The target is the Holliday junction resolvase RecU from Bacillaceae.

Target sequence: MKKSKTNHGKVFEKEFFNSSPSDIFVQRLKDDTMKFKNVQNCCDFIAYSYPNIFLFELKTTKQKSLPFSNISQYQIDTLNTHSKLSGVITGFVINFRSPNYQTHFVPADKIYDFYYNNSGGRKSFPLEWVQDNGILLPATLIRTRYKFDLSPILSP

Starting minibinder sequence: QLSMPEKIKVFAEKLLALMKSVSEENGDFHPPIMEHAAEEPKSPEDVEKRIFLLEVAFIIFKHFLKRNGLGEKLEELEKLYEEFENS

Predicted structure:
Amino acid sequence: MKKSKTNHGKVFEKEFFNSSPSDIFVQRLKDDTMKFKNVQNCCDFIAYSYPNIFLFELKTTKQKSLPFSNISQYQIDTLNTHSKLSGVITGFVINFRSPNYQTHFVPADKIYDFYYNNSGGRKSFPLEWVQDNGILLPATLIRTRYKFDLSPILSP
Amino acid sequence: QLSMPEKIKVFAEKLLALMKSVSEENGDFHPPIMEHAAEEPKSPEDVEKRIFLLEVAFIIFKHFLKRNGLGEKLEELEKLYEEFENS
Repeated sequence: MKKSKTNHGKVFEKEFFNSSPSDIFVQRLKDDTMKFKNVQNCCDFIAYSYPNIFLFELKTTKQKSLPFSNISQYQIDTLNTHSKLSGVITGFVINFRSPNYQTHFVPADKIYDFYYNNSGGRKSFPLEWVQDNGILLPATLIRTRYKFDLSPILSP
Repeated sequence: QLSMPEKIKVFAEKLLALMKSVSEENGDFHPPIMEHAAEEPKSPEDVEKRIFLLEVAFIIFKHFLKRNGLGEKLEELEKLYEEFENS
């Protein structure tokens, strides 16, 4: 039997996209014909639920913390800057595959502050910190794939 | 040859006008980021922010036009981008 590799990042992106509410625009930026590179370089997904624009970077890990090496400093800086614009919500959707596929949206300014000022010398975002600073996106396993409830961030 | 701030102003004005035209004819379209779109950028950092917001608005608007079969408006949008890119 031929060996196969699971691309957990691609799986998580597909699960997140497939969790999109039918009445809300959600677009994976790689799937669009982009003429402007600035948006593509800072995040994986854009969503629009009037009056808010959402910019999401997706990260998944098997570890109990998300290493700083797994995140681009450019993404941290840029998403934080854009979060200052009225009506623009940016941040990271962080998926801990163990335990229980726990997934949170963490606002970009909280990621930025921890990364630069409050890590306590750590080089990762611990699960406990993500739980304390993020908004839980409940996950339900349906057959072999998870579906997330995105309403806590898209329809608060 | 136009400066980047001037290119941004021209593109923003035309994009805004097209979005408003579509919004008036399609009541379920709510144009993103209308504030300050036509104002001239004040600094290099403001230029980058404006370009970013215009990219976002373009993507959102393009999706709406495609989903609703507005092919003539989509062609207009693509021409606006070409004008911006080539100006």

All structures and changes in binding described here are computational predictions, unconfirmed by measurement.

## Trial 1

Problem: Were the binder to carry I51T/I60V, how would it fare relative to the working design, initially the starting sequence?

Solution: Likely on par, so neither substitution is kept. Binder I51 only grazes target N38, whereas T51 rests against target F36 and V39. In a shifted pose, the shorter V60 loses target I46 but retains a hydrophobic fit with F25 and Y48.

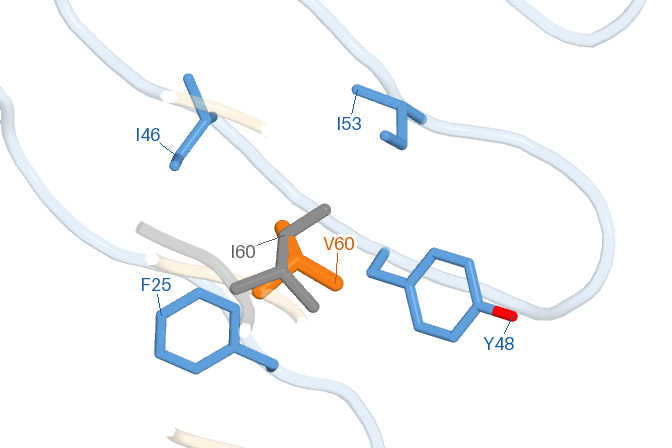
I60V beside target F25, I46, Y48 and I53, with the old side chain gray, the new orange and target residues blue. The close-ups each come from a single predicted structure, whose polar contacts are dashed; some don't hold up in repeat predictions, and the text doesn't count them.

## Trial 2

Problem: Does P31A/Y81F bring about stronger binding than the working design's?

Solution: No; predicted binding is similar, and the pair is dropped. Binder A31 gives up a marginal contact with target Y48. Lacking a hydroxyl, F81 loses the hydrogen bond to target K35's backbone but still lies against K35 and F36, suggesting that bond is dispensable.

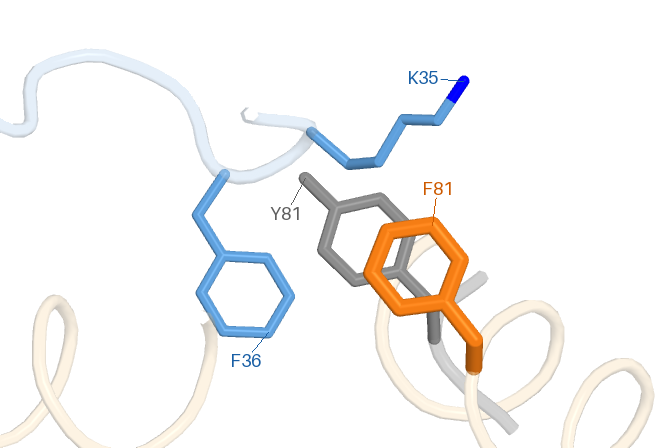
Y81F beside target K35 and F36.

## Trial 3

Problem: Can P32A/I60K be regarded as beneficial for engaging the target?

Solution: No, it is predicted to be highly detrimental and is discarded. Both binder positions lose target Y48, and K60 also loses I46, keeping only F25. A charge probably suits this hydrophobic patch poorly, though removing the proline may contribute.

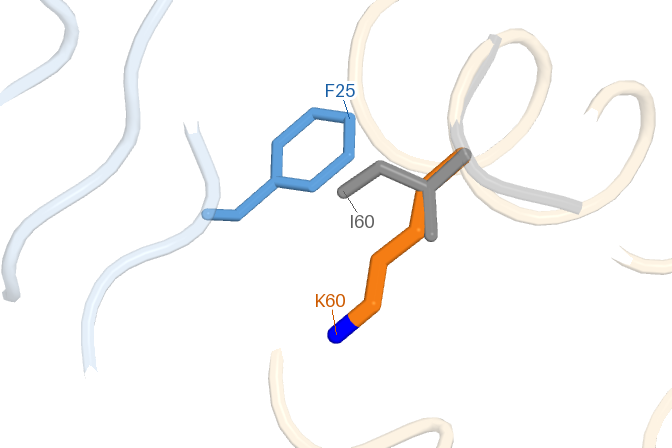
I60K beside target F25, with the old binder laid onto the new pose.

## Trial 4

Problem: Is the L53W/E55N variant a stronger or weaker binder than the working design?

Solution: Neither, by prediction, so it is set aside. The large W53 extends from target L85 to I53, L55, H82 and V88, and hydrogen-bonds to H82. Binder N55 keeps target F36 but forfeits hydrogen bonds to N38 and V39. Gain and loss may cancel.

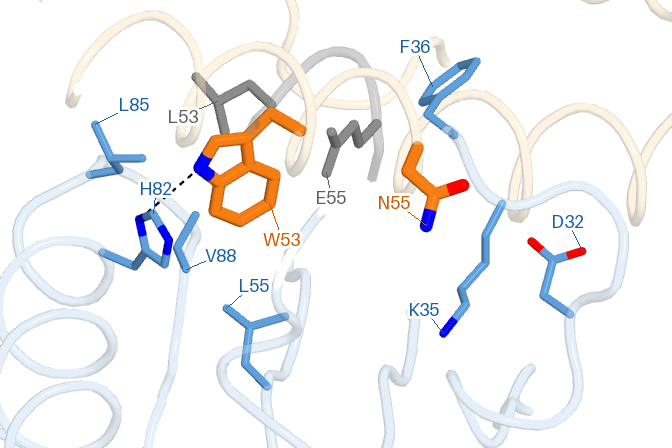
L53W/E55N among target F36, L55, H82, L85 and V88.

## Trial 5

Problem: True or false: the F52L/Y81E variant binds less tightly than the working design.

Solution: False; computed binding is roughly equal, and the working design stands. Binder L52 retains target V39 and H82 but no longer reaches C42 or L55. E81 still touches target K35, without the backbone hydrogen bond or F36 contact. The contacts do not clearly explain why these losses cost so little.

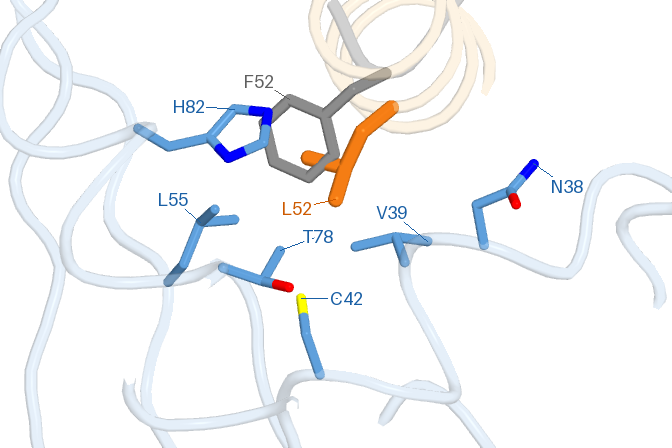
F52L among target V39, C42, L55 and H82.

## Trial 6

Problem: How does E55D/I60A change affinity for the target?

Solution: Predicted affinity is about unchanged, so neither is adopted. As the pose shifts, the shorter D55 trades hydrogen bonds with target N38 and V39 for bonds to the K35 and F36 backbone. Binder A60 touches only target F25, just as K60 does, hinting that charge matters more here than lost contact.

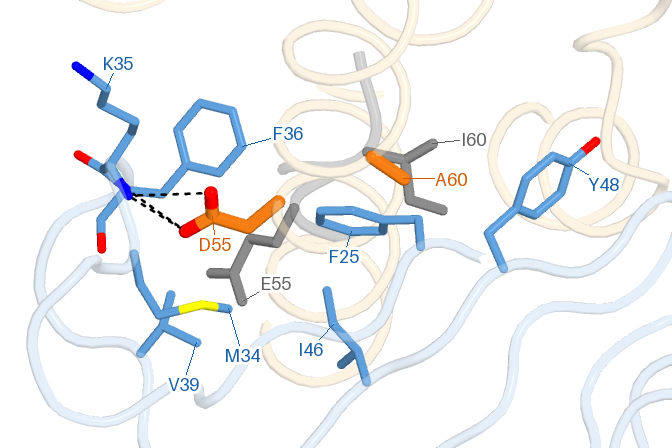
E55D/I60A among target F25, K35, F36, V39, I46 and Y48.

## Trial 7

Problem: Were the binder to carry K49Y/V56W, how would it fare relative to the working design?

Solution: Likely far worse, and both are rejected. Binder Y49 settles against target H82 and L85, while W56 exchanges target I53 for L29 and keeps I46. The pose moves, and binder E55 loses its bonds to the target's N38 and V39 backbone. Tryptophan may be too bulky here, although its effect is not isolated.

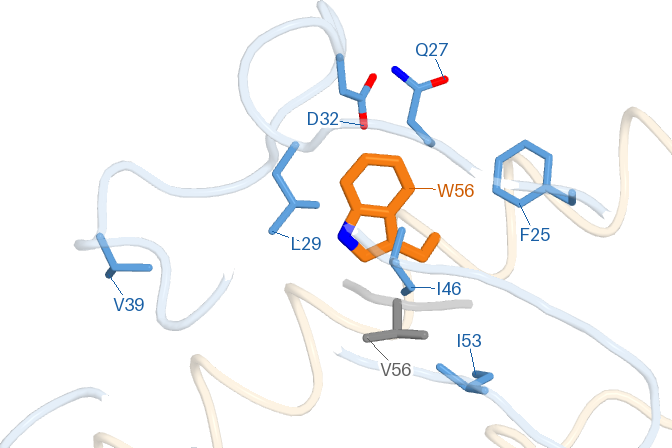
V56W among target L29, V39, I46 and I53.

## Trial 8

Problem: Does F52N/I59S bring about stronger binding than the working design's?

Solution: No, modelled binding weakens, and the pair is dropped. Binder N52 hydrogen-bonds to target Y74 and the Q40 backbone but loses V39, L55 and H82. S59 only brushes target F25, where isoleucine sits snugly. The new polar bonds apparently cannot repay the lost hydrophobic contact.

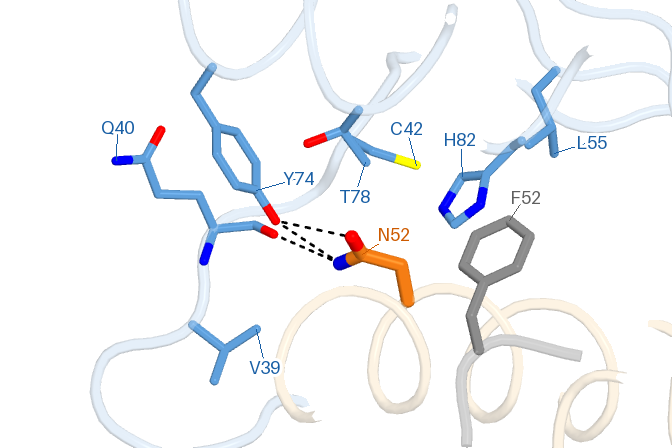
F52N among target V39, Q40, C42, L55, Y74 and H82.

## Trial 9

Problem: Can L53V/Y81M be regarded as beneficial for engaging the target?

Solution: No, it is predicted to be inconsequential and is not kept. The shorter V53 nearly loses target L85, while M81 keeps target F36 but leaves K35. Binder F52 and E85 pick up target L85 and K35 respectively, perhaps compensating.

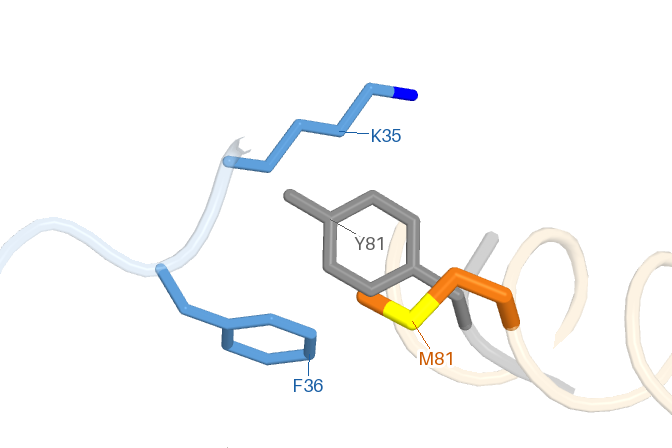
Y81M beside target K35 and F36.

## Trial 10

Problem: Is the H30K/R67K variant a stronger or weaker binder than the working design?

Solution: Neither; it is computed to be on par and is set aside. Binder K30 preserves the contact with target Y50 and the hydrogen bond to Y48, which uses the binder's backbone and so needs no histidine. K67 loses the bond to target S22's backbone at little apparent cost.

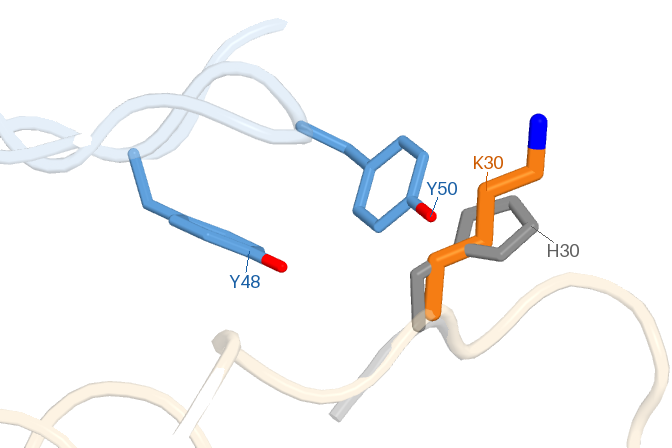
H30K beside target Y48 and Y50.

## Trial 11

Problem: True or false: the L53M/I60R variant binds less tightly than the working design.

Solution: True; predicted binding is far weaker, and both are discarded. The variant cannot be placed reliably, so its contacts are unknown. Originally, binder L53 meets target L85, and I60 meets target F25, I46 and Y48. As with I60K, a charge in that hydrophobic patch is the likelier cause.

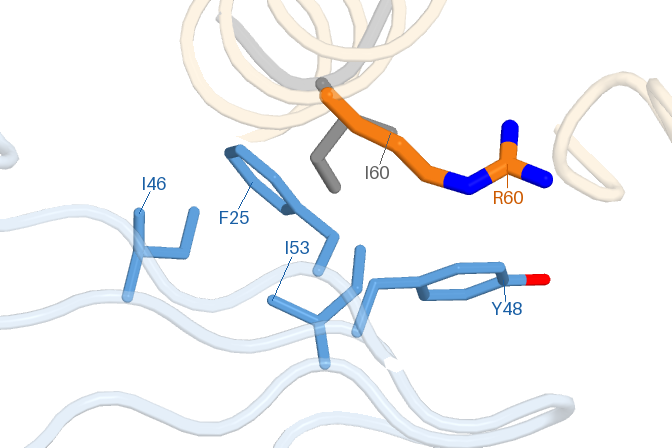
I60R with target F25, I46, Y48 and I53.

## Trial 12

Problem: How does I51L/K62L change affinity for the target?

Solution: It is expected to lower affinity, so the working design stands. Binder L51 loses a faint contact with target N38, and the uncharged L62 cannot form lysine's salt bridge with target D32. Binder Y81 also loses its bond to target K35's backbone. These losses may add up.

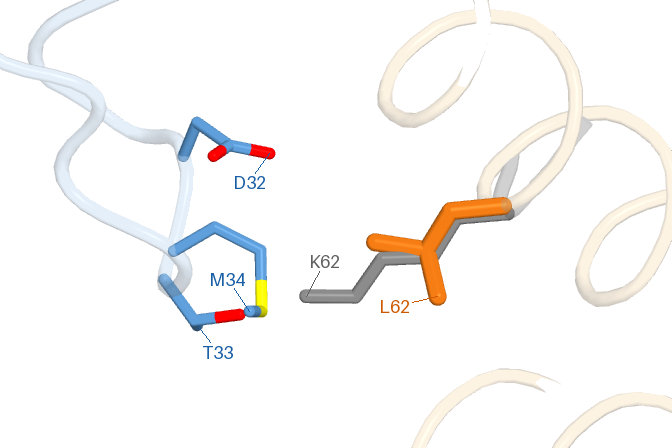
K62L beside target D32, T33 and M34.

## Trial 13

Problem: Were the binder to carry E55L/K62Y, how would it fare relative to the working design?

Solution: Likely on par, so neither is adopted. Binder L55 replaces hydrogen bonds to target N38 and V39 with packing against K35 and F36. Y62 trades the salt bridge with target D32 for contact with M34. New nonpolar contacts may offset the polar losses.

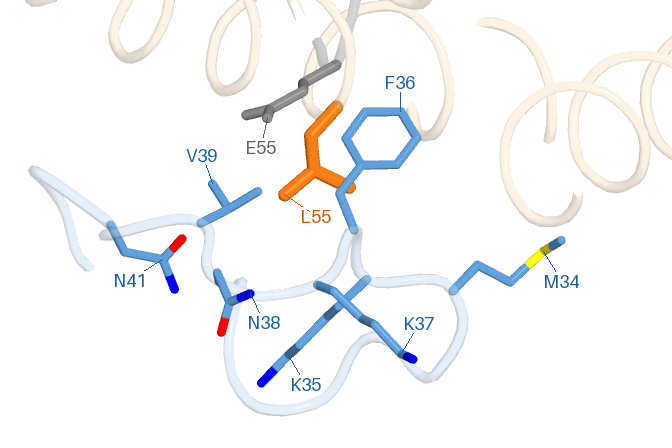
E55L among target K35, F36, N38 and V39.

## Trial 14

Problem: Does I33W/K62L bring about stronger binding than the working design's?

Solution: No; predicted binding roughly matches it, and the pair is dropped. Binder L62 again loses the bridge to target D32. W33, however, lies against target I53 and V88, where isoleucine only skims I53. This extra loop contact may compensate, though the pose also shifts.

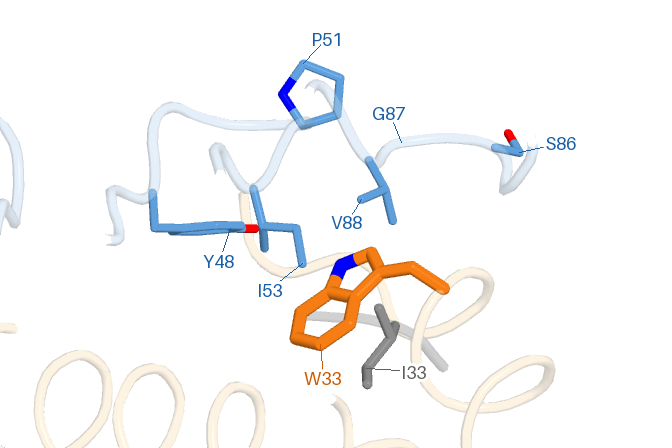
I33W among target Y48, I53, G87 and V88.

## Trial 15

Problem: Can K62R/E85Q be regarded as beneficial for engaging the target?

Solution: Yes, it is predicted to be beneficial, and both substitutions enter the working design. Binder R62 keeps the salt bridge with target D32, Q85 grazes target M34 where glutamate has no steady partner, and binder P32 gains target G87. Arginine's broad charged group may pair better with aspartate, but removing the charge at binder position 85 could also help.

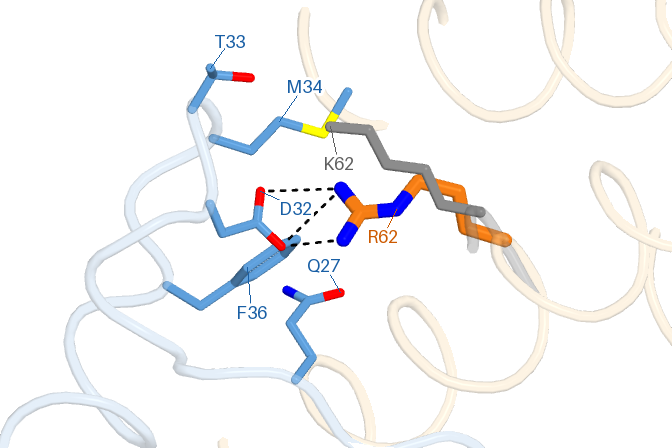
K62R among target Q27, D32, M34 and F36.

## Trial 16

Problem: Is the F52W/I59R variant a stronger or weaker binder than the working design?

Solution: Weaker, by prediction, so it is rejected. Binder W52 adds target C43 and a hydrogen bond to N41 but loses N38 and T78. R59 leaves target F25 and F36, forming hydrogen bonds to Q27 and the L29 backbone and a salt bridge with D32. Added bulk, or the cost of partly burying a charge near binder R62, may outweigh these bonds.

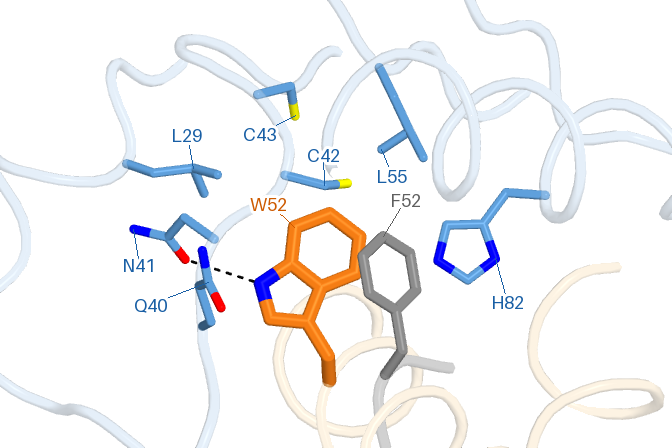
F52W among target N41, C42, C43, L55 and H82.

## Trial 17

Problem: True or false: the I33P/I59M variant binds less tightly than the working design.

Solution: False; it is modelled to bind more tightly and becomes the working design. Binder P33 keeps target I53 and adds G87, while the backbones of binder H30 and P31 gain hydrogen bonds to target Y48. M59 keeps target I46 and exchanges F25 and F36 for Q27, L29 and D32. Proline may steady the loop, and flexible methionine reaches the same residues as R59 without a charge. Either or both could explain the gain.

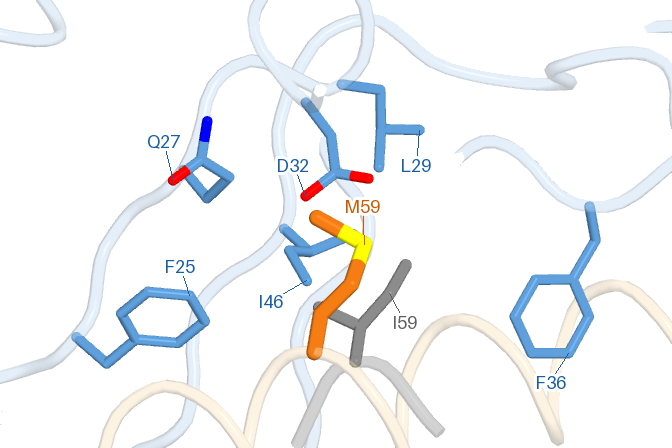
I59M among target F25, Q27, L29, D32, F36 and I46.

## Trial 18

Problem: How does H30K/H63D change affinity for the target?

Solution: It lowers predicted affinity, and neither is kept. Binder K30 retains target Y48 and Y50, and D63 still meets target F25, but the pose shifts and binder P32 and P33 lose target I53. Since H30K appears tolerated in trial 10, the likelier cause is a carboxylate replacing histidine's ring against the nonpolar F25.

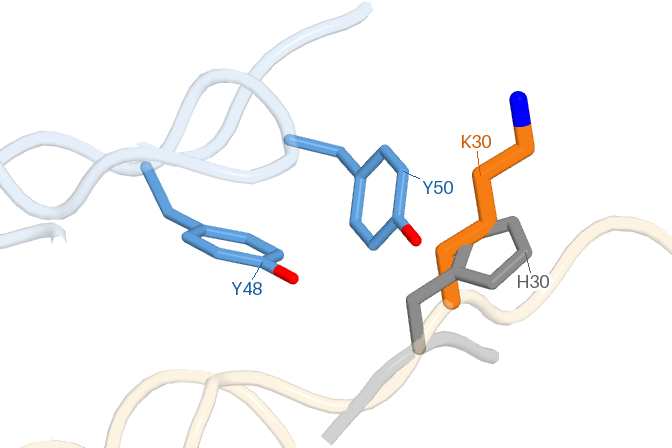
H30K beside target Y48 and Y50.

## What the target wants

The best design carries I33P/I59M/K62R/E85Q and is predicted to bind far better than the start.

Final sequence: QLSMPEKIKVFAEKLLALMKSVSEENGDFHPPPMEHAAEEPKSPEDVEKRIFLLEVAFMIFRHFLKRNGLGEKLEELEKLYEEFQNS

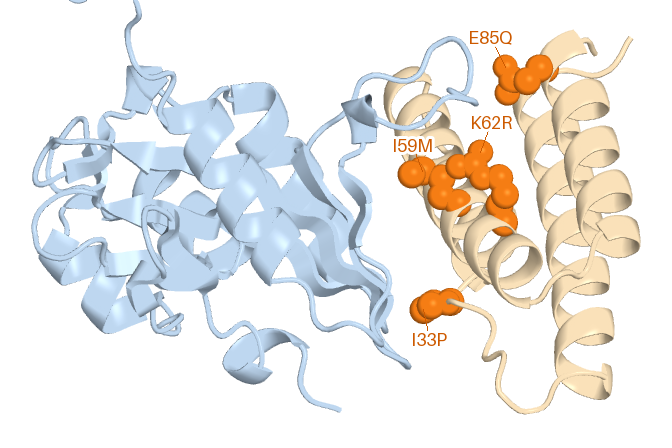
The final complex, with the target pale blue, the binder pale orange and side chains differing from the start as orange spheres.

The predictions favor a hydrophobic face on the binder's second helix. Binder F52 sits against target L29, V39, C42 and L55; a compact V56 against target I46 and I53; a flexible M59 against target Q27, L29, D32 and I46; and I60 against target F25, Y48 and I53.

Around that face, they favor binder R62 paired with target D32, binder H63 against target F25, and a proline-rich loop at binder positions 31 to 33 beside target Y48, I53 and G87. Binder Y81, F84 and Q85 gather around target F36, although position 81, like 53 and 55, accepts varied side chains.

Because the substitutions come in pairs, individual effects remain inferences. The predictions argue most strongly against a positive charge at binder position 60 and the bulky K49Y/V56W pair. They also disfavor aspartate at 63, and serine or arginine at 59 combined with a replacement of F52, even when new hydrogen bonds form.